Scientist: How does a binder grip a site where leucines and aromatic rings lie among lysines and acidic side chains? It has to cover the greasy groups while accommodating the charges. That is the problem on this mostly helical face of bacterial ribose-5-phosphate isomerase.

The target sequence: MKKIFLSSDHAGYKLKELIKLHLDKKKINYTDLGPFNSESVDYPDYAHKVAKKVKTNNNHAGILVCGSGMGMNIAANRHKNIRAAQCFNLKSTKLSRLHNNANIITLGSRLLTKKTAINCVSVFLNTKFEGGRHAKRIKKI

The starting nanobody: QLQLVESGGGLVQAGGSMRLSCAASRNFNIAASGWHRQAPGKQRELVAKIAFDYPIYADSVKGRFTISRDNTKNTVYLQMNSLKVEDTAVYYCAARIPGRPEYYWGQGTQVTVSS

Structure prediction before any mutation:
């Protein structure tokens, strides 16, 4: 069973809401940790909220959206047991799951089209960790 | 408190059309809104939802139902075409206001499709 937590800052708010519609259509349950409007916020606050939920359970996953995706990626990776991946396209997203067991995807609303971002979320959620030699390597993170 | 008033339900023959309306209190802006339905003996299920003029539909109604909204009237509509007996249910409007996480629900309106 996988629980999905998502958040954004103001620059990512619209894309987060569109990702939620996609998840709703796919009947995928999620918890939106905010914000719930487009008013200015500090992106680290929301990255930390999601990271705290994801780091406690291997069956939890996170989705973070901001302008570039970079700030939220940095903030999320400050947490032990978090492997947040900045994803730019379907291939980077698939590899982040296959090889790195990424448990948080970060997306830049100013860098990705809506279609690409939504497709990346789908790939992220549907790609399984490959295991094997990769499992030993991620333990060193 | 946000209030949602549904209208437009009733009895219709299979193959027919019906339009549901859900008017929200005029002193609230609506961030997202949609329709769910609950048939006898079944769990409530999503029918359609719209945010920022982007709609989504349950597979069972895609191509037959259209969600739209009129921000000047603070109202969301569900146009239901090619109705089937299995569309019979209580239809509930749901809406969320900016800055708040919770959805508010209408009282429901019965739609009955006769064969």
């Amino acid at each position: 069973m996988k629980k999905i937590f998502l958040s954004s800052d103001h620059a990512g708010y619209k894309l987060k809401e569109l990702i939620k519609l996609h998840l709703d259509k796919k009947k995928i349950n999620y918890t939106d940790l905010g914000p719930f409007n487009s008013e200015s916020v500090d992106y680290p606050d929301y990255a930390h909220k999601v990271a705290k939920k994801v780091k406690t359970n291997n069956n939890h996953a996170g989705i973070l959206v901001c302008g570039s995706g970079m700030g939220m990626n940095i903030a999320a990776n400050r947490h032990k047991n978090i492997r947040a991946a900045q994803c730019f396209n379907l291939k980077s997203t698939k590899l982040s799951r296959l090889h790195n067991n990424a448990n948080i995807i970060t997306l830049g609303s100013r860098l990705l089209t809506k279609k690409t971002a939504i497709n990346c979320v789908s790939v992220f959620l549907n790609t399984k960790f490959e295991g094997g030699r990769h499992a030993k390597r991620i333990k060193k993170i | 408190q946000l209030q949602l008033v549904e209208s437009g339900g009733g009895l219709v023959q299979a193959g027919g059309s019906m339009r549901l309306s859900c008017a929200a209190s005029r002193n609230f802006n609506i961030a997202a809104s949609g329709w769910h339905r609950q048939a006898p003996g079944k769990q409530r299920e999503l029918v359609a939802k719209i945010a920022f003029d982007y709609p989504i539909y349950a597979d069972s109604v895609k191509g037959r139902f259209t969600i739209s909204r009129d921000n000047t009237k603070n109202t969301v509509y569900l146009q239901m075409n090619s109705l089937k007996v299995e569309d019979t249910a209580v239809y509930y409007c749901a809406a969320r206001i900016p800055g708040r996480p919770e959805y508010y629900w209408g009282q429901g309106t019965q739609v009955t499709v006769s064969s």

Colleague: The structures and binding changes here all come from computation, not experiment. Numbering runs sequentially along each chain, without an antibody scheme. The nanobody's CDR2 loop lies along the target helix spanning Tyr13 to Lys25, while CDR3 reaches the target loop carrying Phe36.

Scientist: What does asparagine in place of the binder's Phe52, in CDR2, do?

Colleague: Predicted binding is far weaker. Phenylalanine rests against target Tyr13, Lys14 and Glu17, and with asparagine no reliable pose emerges. A small polar amide probably cannot replace that broad nonpolar surface.

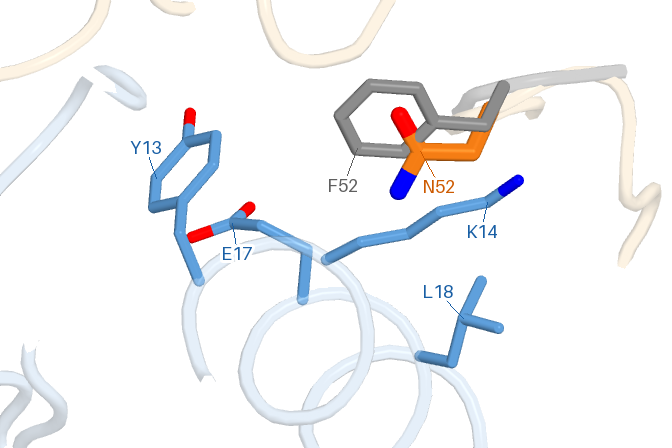
Asparagine (orange) in place of Phe52 (gray), overlaid on the parent pose, with target Tyr13, Lys14, Glu17 and Leu18 in blue. Dashes in these pictures mark polar contacts in a single prediction; some don't hold up in repeat predictions, and the text doesn't count them.

Scientist: And leucine in place of Ala31, in CDR1?

Colleague: That weakens predicted binding. Alanine has no steady partner, whereas leucine reaches target Tyr13. But binder Phe52 loses that tyrosine, and binder Arg96 loses its hydrogen bond to the target's Phe36 backbone. The new contact seems to displace more useful ones.

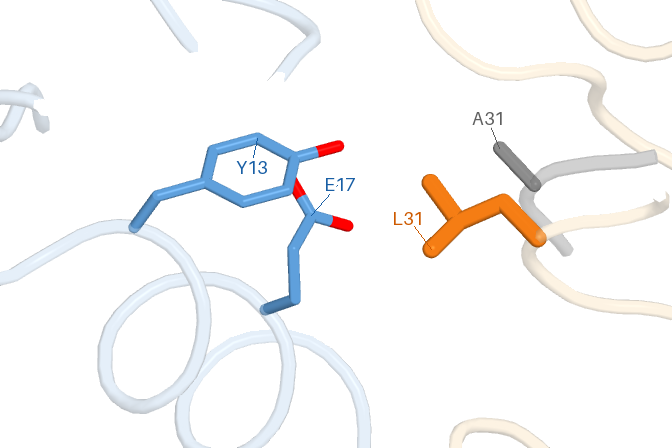
Leucine in place of Ala31, with target Tyr13 and Glu17.

Scientist: In CDR3, what about isoleucine in place of Gly99 and leucine in place of Arg100?

Colleague: Predicted binding is much weaker. Glycine's backbone hydrogen bond to target Phe36 gives way to isoleucine packing, and position 100 loses its faint contact there. The pose shifts, costing binder Arg96 and Pro101 their holds on Phe36 too.

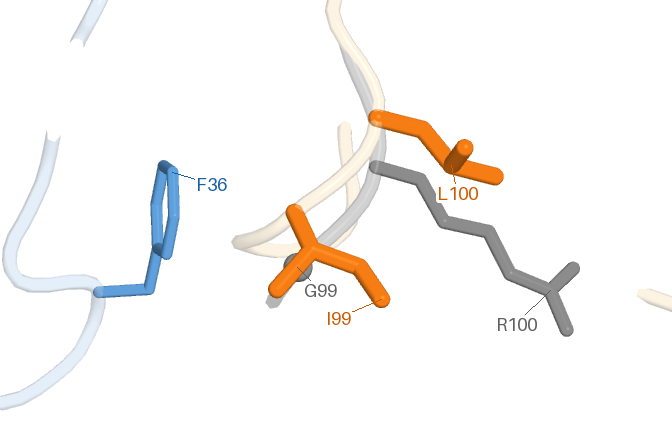
Isoleucine and leucine in place of Gly99 and Arg100, near target Phe36, with the parent overlaid on the new pose.

Scientist: Suppose the only change is leucine in place of Gly99?

Colleague: Again, far weaker predicted binding, this time without a dependable pose. A bulky hydrophobic side chain may obstruct the backbone's close approach to target Phe36.

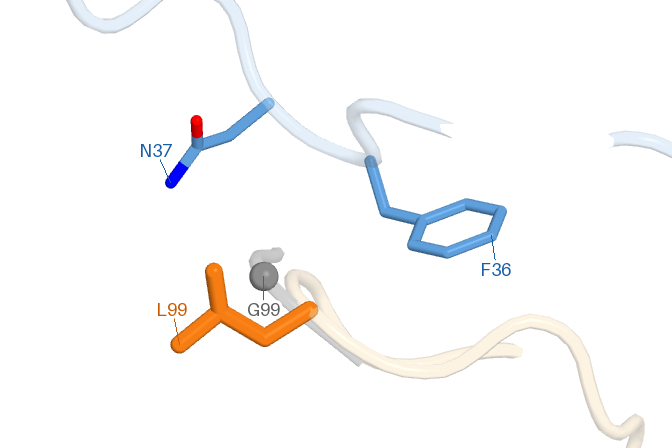
Leucine in place of Gly99, with target Phe36 and Asn37.

Scientist: How does serine in place of Arg96, also in CDR3, fare?

Colleague: It is predicted to bind more weakly. Arginine, although near the positive target Lys20, forms a salt bridge with target Glu17 and hydrogen-bonds to the Phe36 backbone. Serine, short and uncharged, keeps neither interaction.

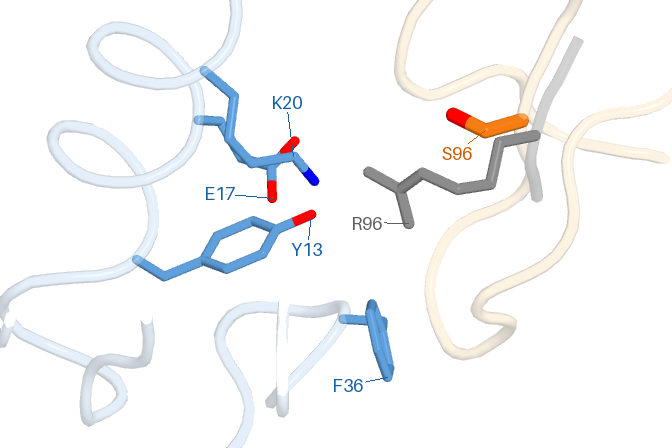
Serine in place of Arg96, with target Tyr13, Glu17, Lys20 and Phe36.

Scientist: What of methionine in place of Phe52, with isoleucine in place of Pro101?

Colleague: Predicted binding weakens sharply. The original rings lie against the target helix and target Phe36 respectively, and the variant has no trustworthy pose. Hydrophobicity without the ring shapes may be insufficient, though either change could be responsible.

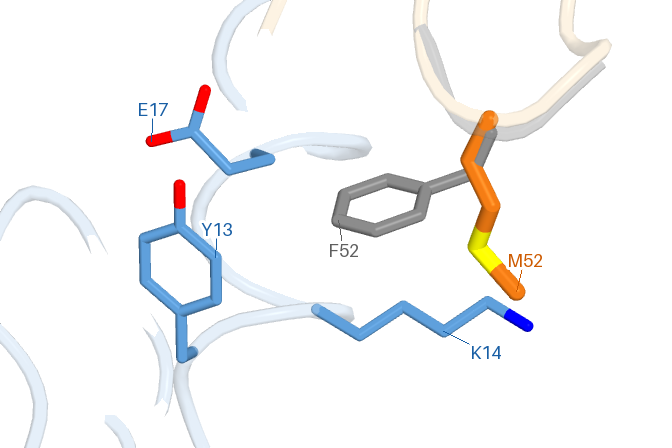
Methionine in place of Phe52, overlaid on the parent pose, with target Tyr13, Lys14 and Glu17.

Scientist: And valine in place of Ile56, in CDR2, with leucine in place of Arg100?

Colleague: Predicted binding is stronger, and this becomes the parent sequence. Valine sits against target Leu21 and Lys25 as isoleucine does, and position 100 still only grazes target Phe36. Shedding a positive charge near a lysine-rich site might help, but the contacts don't explain the gain or assign it to either change.

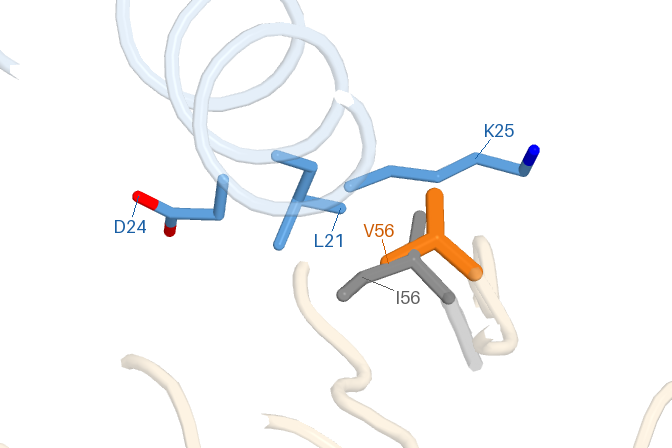
Valine in place of Ile56, with target Leu21, Asp24 and Lys25.

Scientist: From that parent, what about aspartate in place of Gly99 and glycine in place of Leu100?

Colleague: Predicted binding is essentially unchanged, so the parent stays. Position 99 loses its backbone hydrogen bond, and both residues merely brush target Phe36. So Gly99 is replaceable in this setting, perhaps because aspartate is polar or the neighbouring glycine restores flexibility.

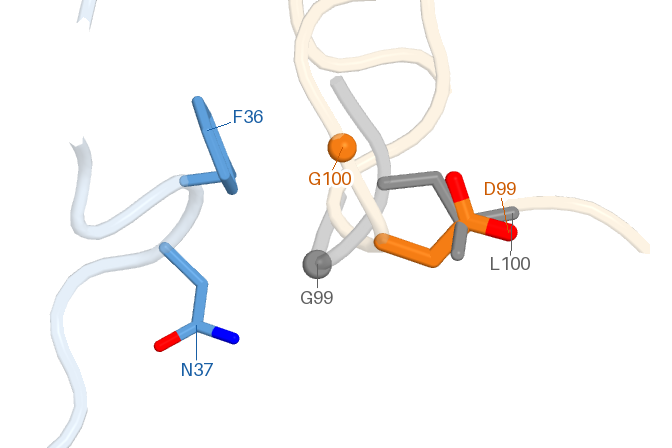
Aspartate and glycine in place of Gly99 and Leu100, with target Phe36 and Asn37.

Scientist: How about tryptophan in place of Tyr54, in CDR2, and asparagine in place of Leu100?

Colleague: This round gives weaker predicted binding. Tryptophan meets target Leu18 and Lys114 just as tyrosine does, and position 100 remains marginal, so the contacts offer no clear reason.

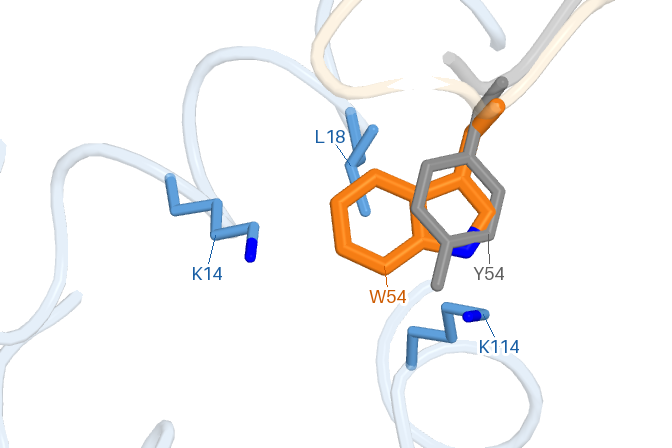
Tryptophan in place of Tyr54, with target Lys14, Leu18 and Lys114.

Scientist: Within CDR2, what do arginine in place of Lys49 and lysine in place of Tyr57 do?

Colleague: They make predicted binding much weaker. Arginine preserves the packing against target Leu21 and the salt bridge to target Asp24, while position 57 still skims target Lys25. Repulsion between the lysines is plausible, but neither change is tested alone.

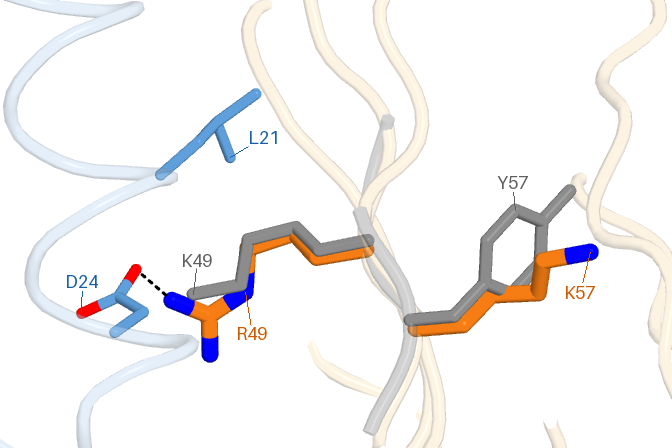
Arginine and lysine in place of Lys49 and Tyr57, with target Leu21 and Asp24.

Scientist: And asparagine in place of Lys49, with tyrosine in place of Phe52?

Colleague: Weaker binding is predicted. Asparagine keeps target Leu21 but loses the Asp24 salt bridge. Tyrosine keeps target Tyr13, Lys14 and Glu17 but loses Leu18, which phenylalanine reaches in this parent. The pose shifts, and binder Arg96 gains a salt bridge to target Asp24 while losing hydrogen bonds to target Tyr13 and Phe36, apparently a poor trade.

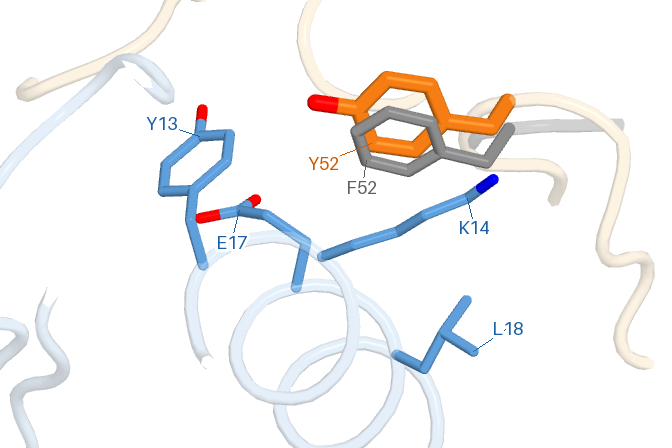
Tyrosine in place of Phe52, with target Tyr13, Lys14, Glu17 and Leu18.

Scientist: What about arginine in place of Asn29, in CDR1, and alanine in place of Pro55, in CDR2?

Colleague: The pair strengthens predicted binding, and both enter the parent sequence. Neither position steadily touches the target before or after, but binder Tyr57 gains a backbone hydrogen bond to target Lys25. The effect looks indirect, possibly through CDR2 settling differently without proline's constraint.

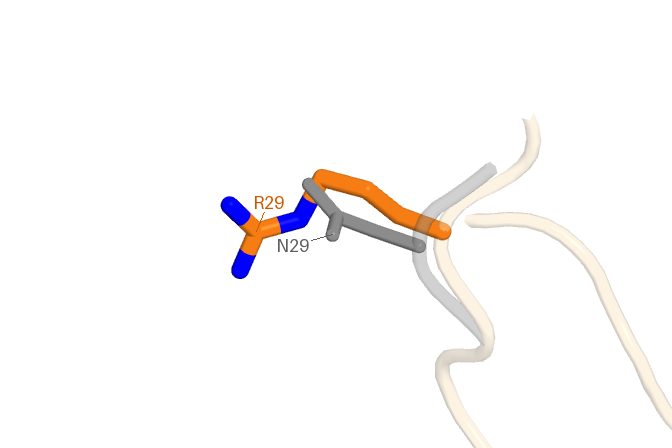
Arginine in place of Asn29, with no target residue near enough to draw.

Scientist: Then methionine in place of Tyr54 and leucine in place of Pro101?

Colleague: Predicted binding comes out far weaker. Tyrosine here lies against target Leu18 and Ile118, while methionine exchanges Ile118 for Leu21. Leucine, like proline, meets target Phe36. Replacing rigid rings with flexible chains may loosen the fit even though contact persists.

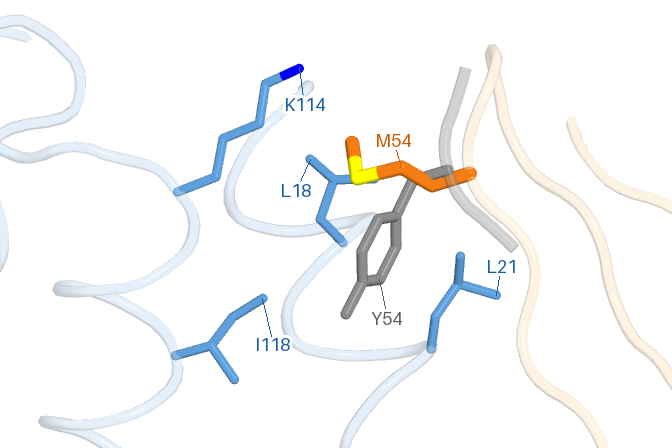
Methionine in place of Tyr54, with target Leu18, Leu21, Lys114 and Ile118.

Scientist: What happens with arginine in place of Lys49 and lysine in place of Arg96?

Colleague: Binding is predicted to be much weaker. Position 49 retains its salt bridge, but Lys96 loses arginine's links to target Tyr13, Glu17 and Phe36. Binder Leu46 and Pro101 also lose their packing. Charge alone seems inadequate at 96, where arginine's branched guanidinium can engage several partners at once.

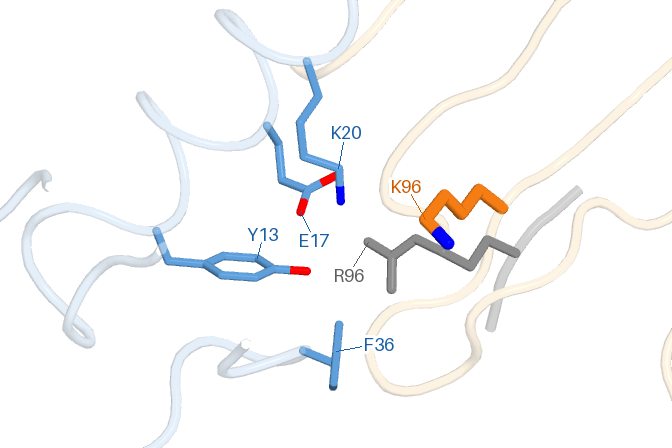
Lysine in place of Arg96, with target Tyr13, Glu17, Lys20 and Phe36.

Scientist: And lysine in place of Phe52, with alanine in place of Val56?

Colleague: That leaves predicted binding far weaker, with no convincing pose. Lysine would put a positive charge beside target Lys14, and alanine would cover less of target Leu21 and Lys25. Both could contribute.

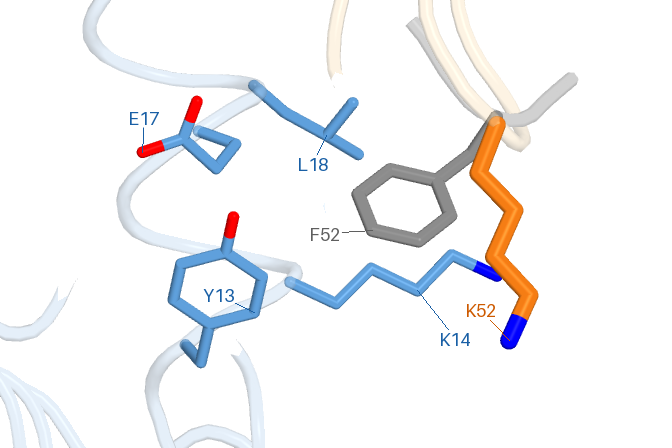
Lysine in place of Phe52, overlaid on the parent pose, with target Tyr13, Lys14, Glu17 and Leu18.

Scientist: How does aspartate in place of Pro98, in CDR3, compare?

Colleague: Predicted binding is stronger, so it joins the parent sequence. Proline lightly touches target Phe36 and Asn37, and aspartate adds only a glancing contact with target Tyr13. That explains little, though a freer backbone or more favorable overall charge might matter.

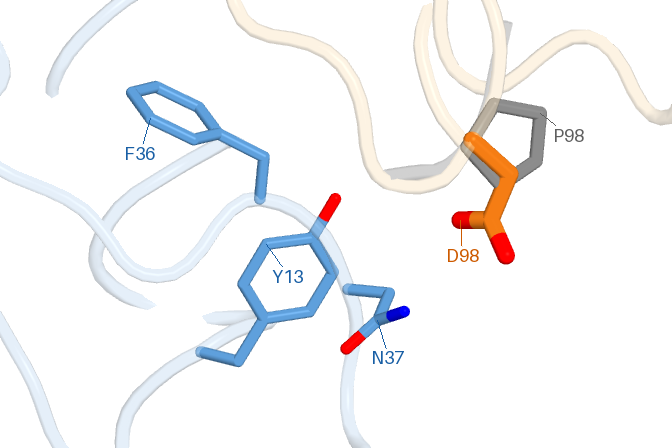
Aspartate in place of Pro98, with target Tyr13, Phe36 and Asn37.

Scientist: What about histidine in place of Arg96 and glycine in place of Leu100?

Colleague: The result is much weaker predicted binding. Histidine still leans on target Phe36 but loses the Glu17 salt bridge and the hydrogen bonds to Tyr13 and Phe36. Position 100 stays peripheral, making the loss of arginine the likelier cause.

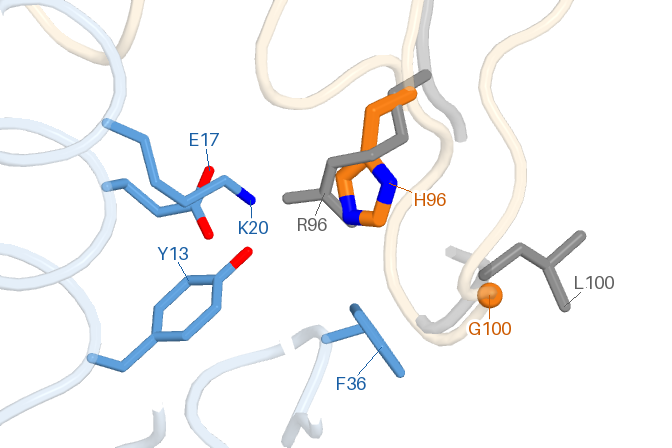
Histidine and glycine in place of Arg96 and Leu100, with target Tyr13, Glu17, Lys20 and Phe36.

Scientist: Which design is best overall?

Colleague: The one carrying Arg29, Ala55, Val56, Asp98 and Leu100. Its predicted binding is far stronger than the starting nanobody's, and its interface is modelled with confidence.

Its sequence: QLQLVESGGGLVQAGGSMRLSCAASRNFRIAASGWHRQAPGKQRELVAKIAFDYAVYADSVKGRFTISRDNTKNTVYLQMNSLKVEDTAVYYCAARIDGLPEYYWGQGTQVTVSS

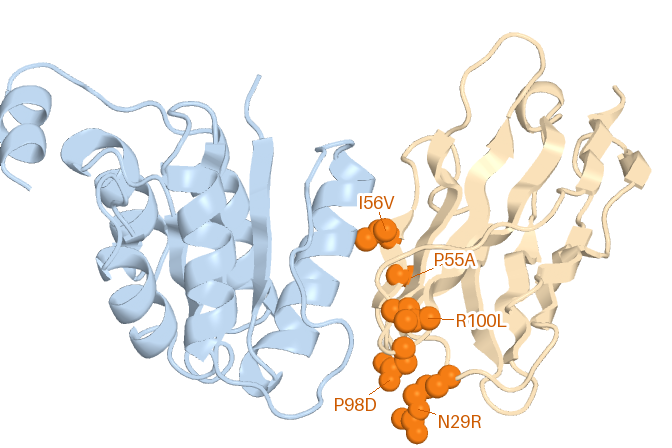
The final complex, target pale blue and binder pale orange, with side chains that differ from the start as orange spheres.

Scientist: So what does this target want from a binder?

Colleague: The predictions favor nonpolar cover along the helix: phenylalanine at 52 against target Tyr13, Lys14 and Glu17, tyrosine at 54 against target Leu18 and Lys114, and compact Ala51 and Val56 against target Leu21. Complementary charges border it, with binder Lys49 pairing with target Asp24 and framework Asp59 with target Lys25.

In CDR3, they favor arginine at 96, linking target Tyr13, Glu17 and Phe36, with Gly99 and Pro101 fitted against that same target loop. They disfavor replacing Phe52 or Arg96, bulky hydrophobic residues at 99 and leucine at 31, and, less certainly, flexible chains at 54 and 101 or lysine at 57. The predicted gains come from conservative or peripheral changes that leave the central contacts intact.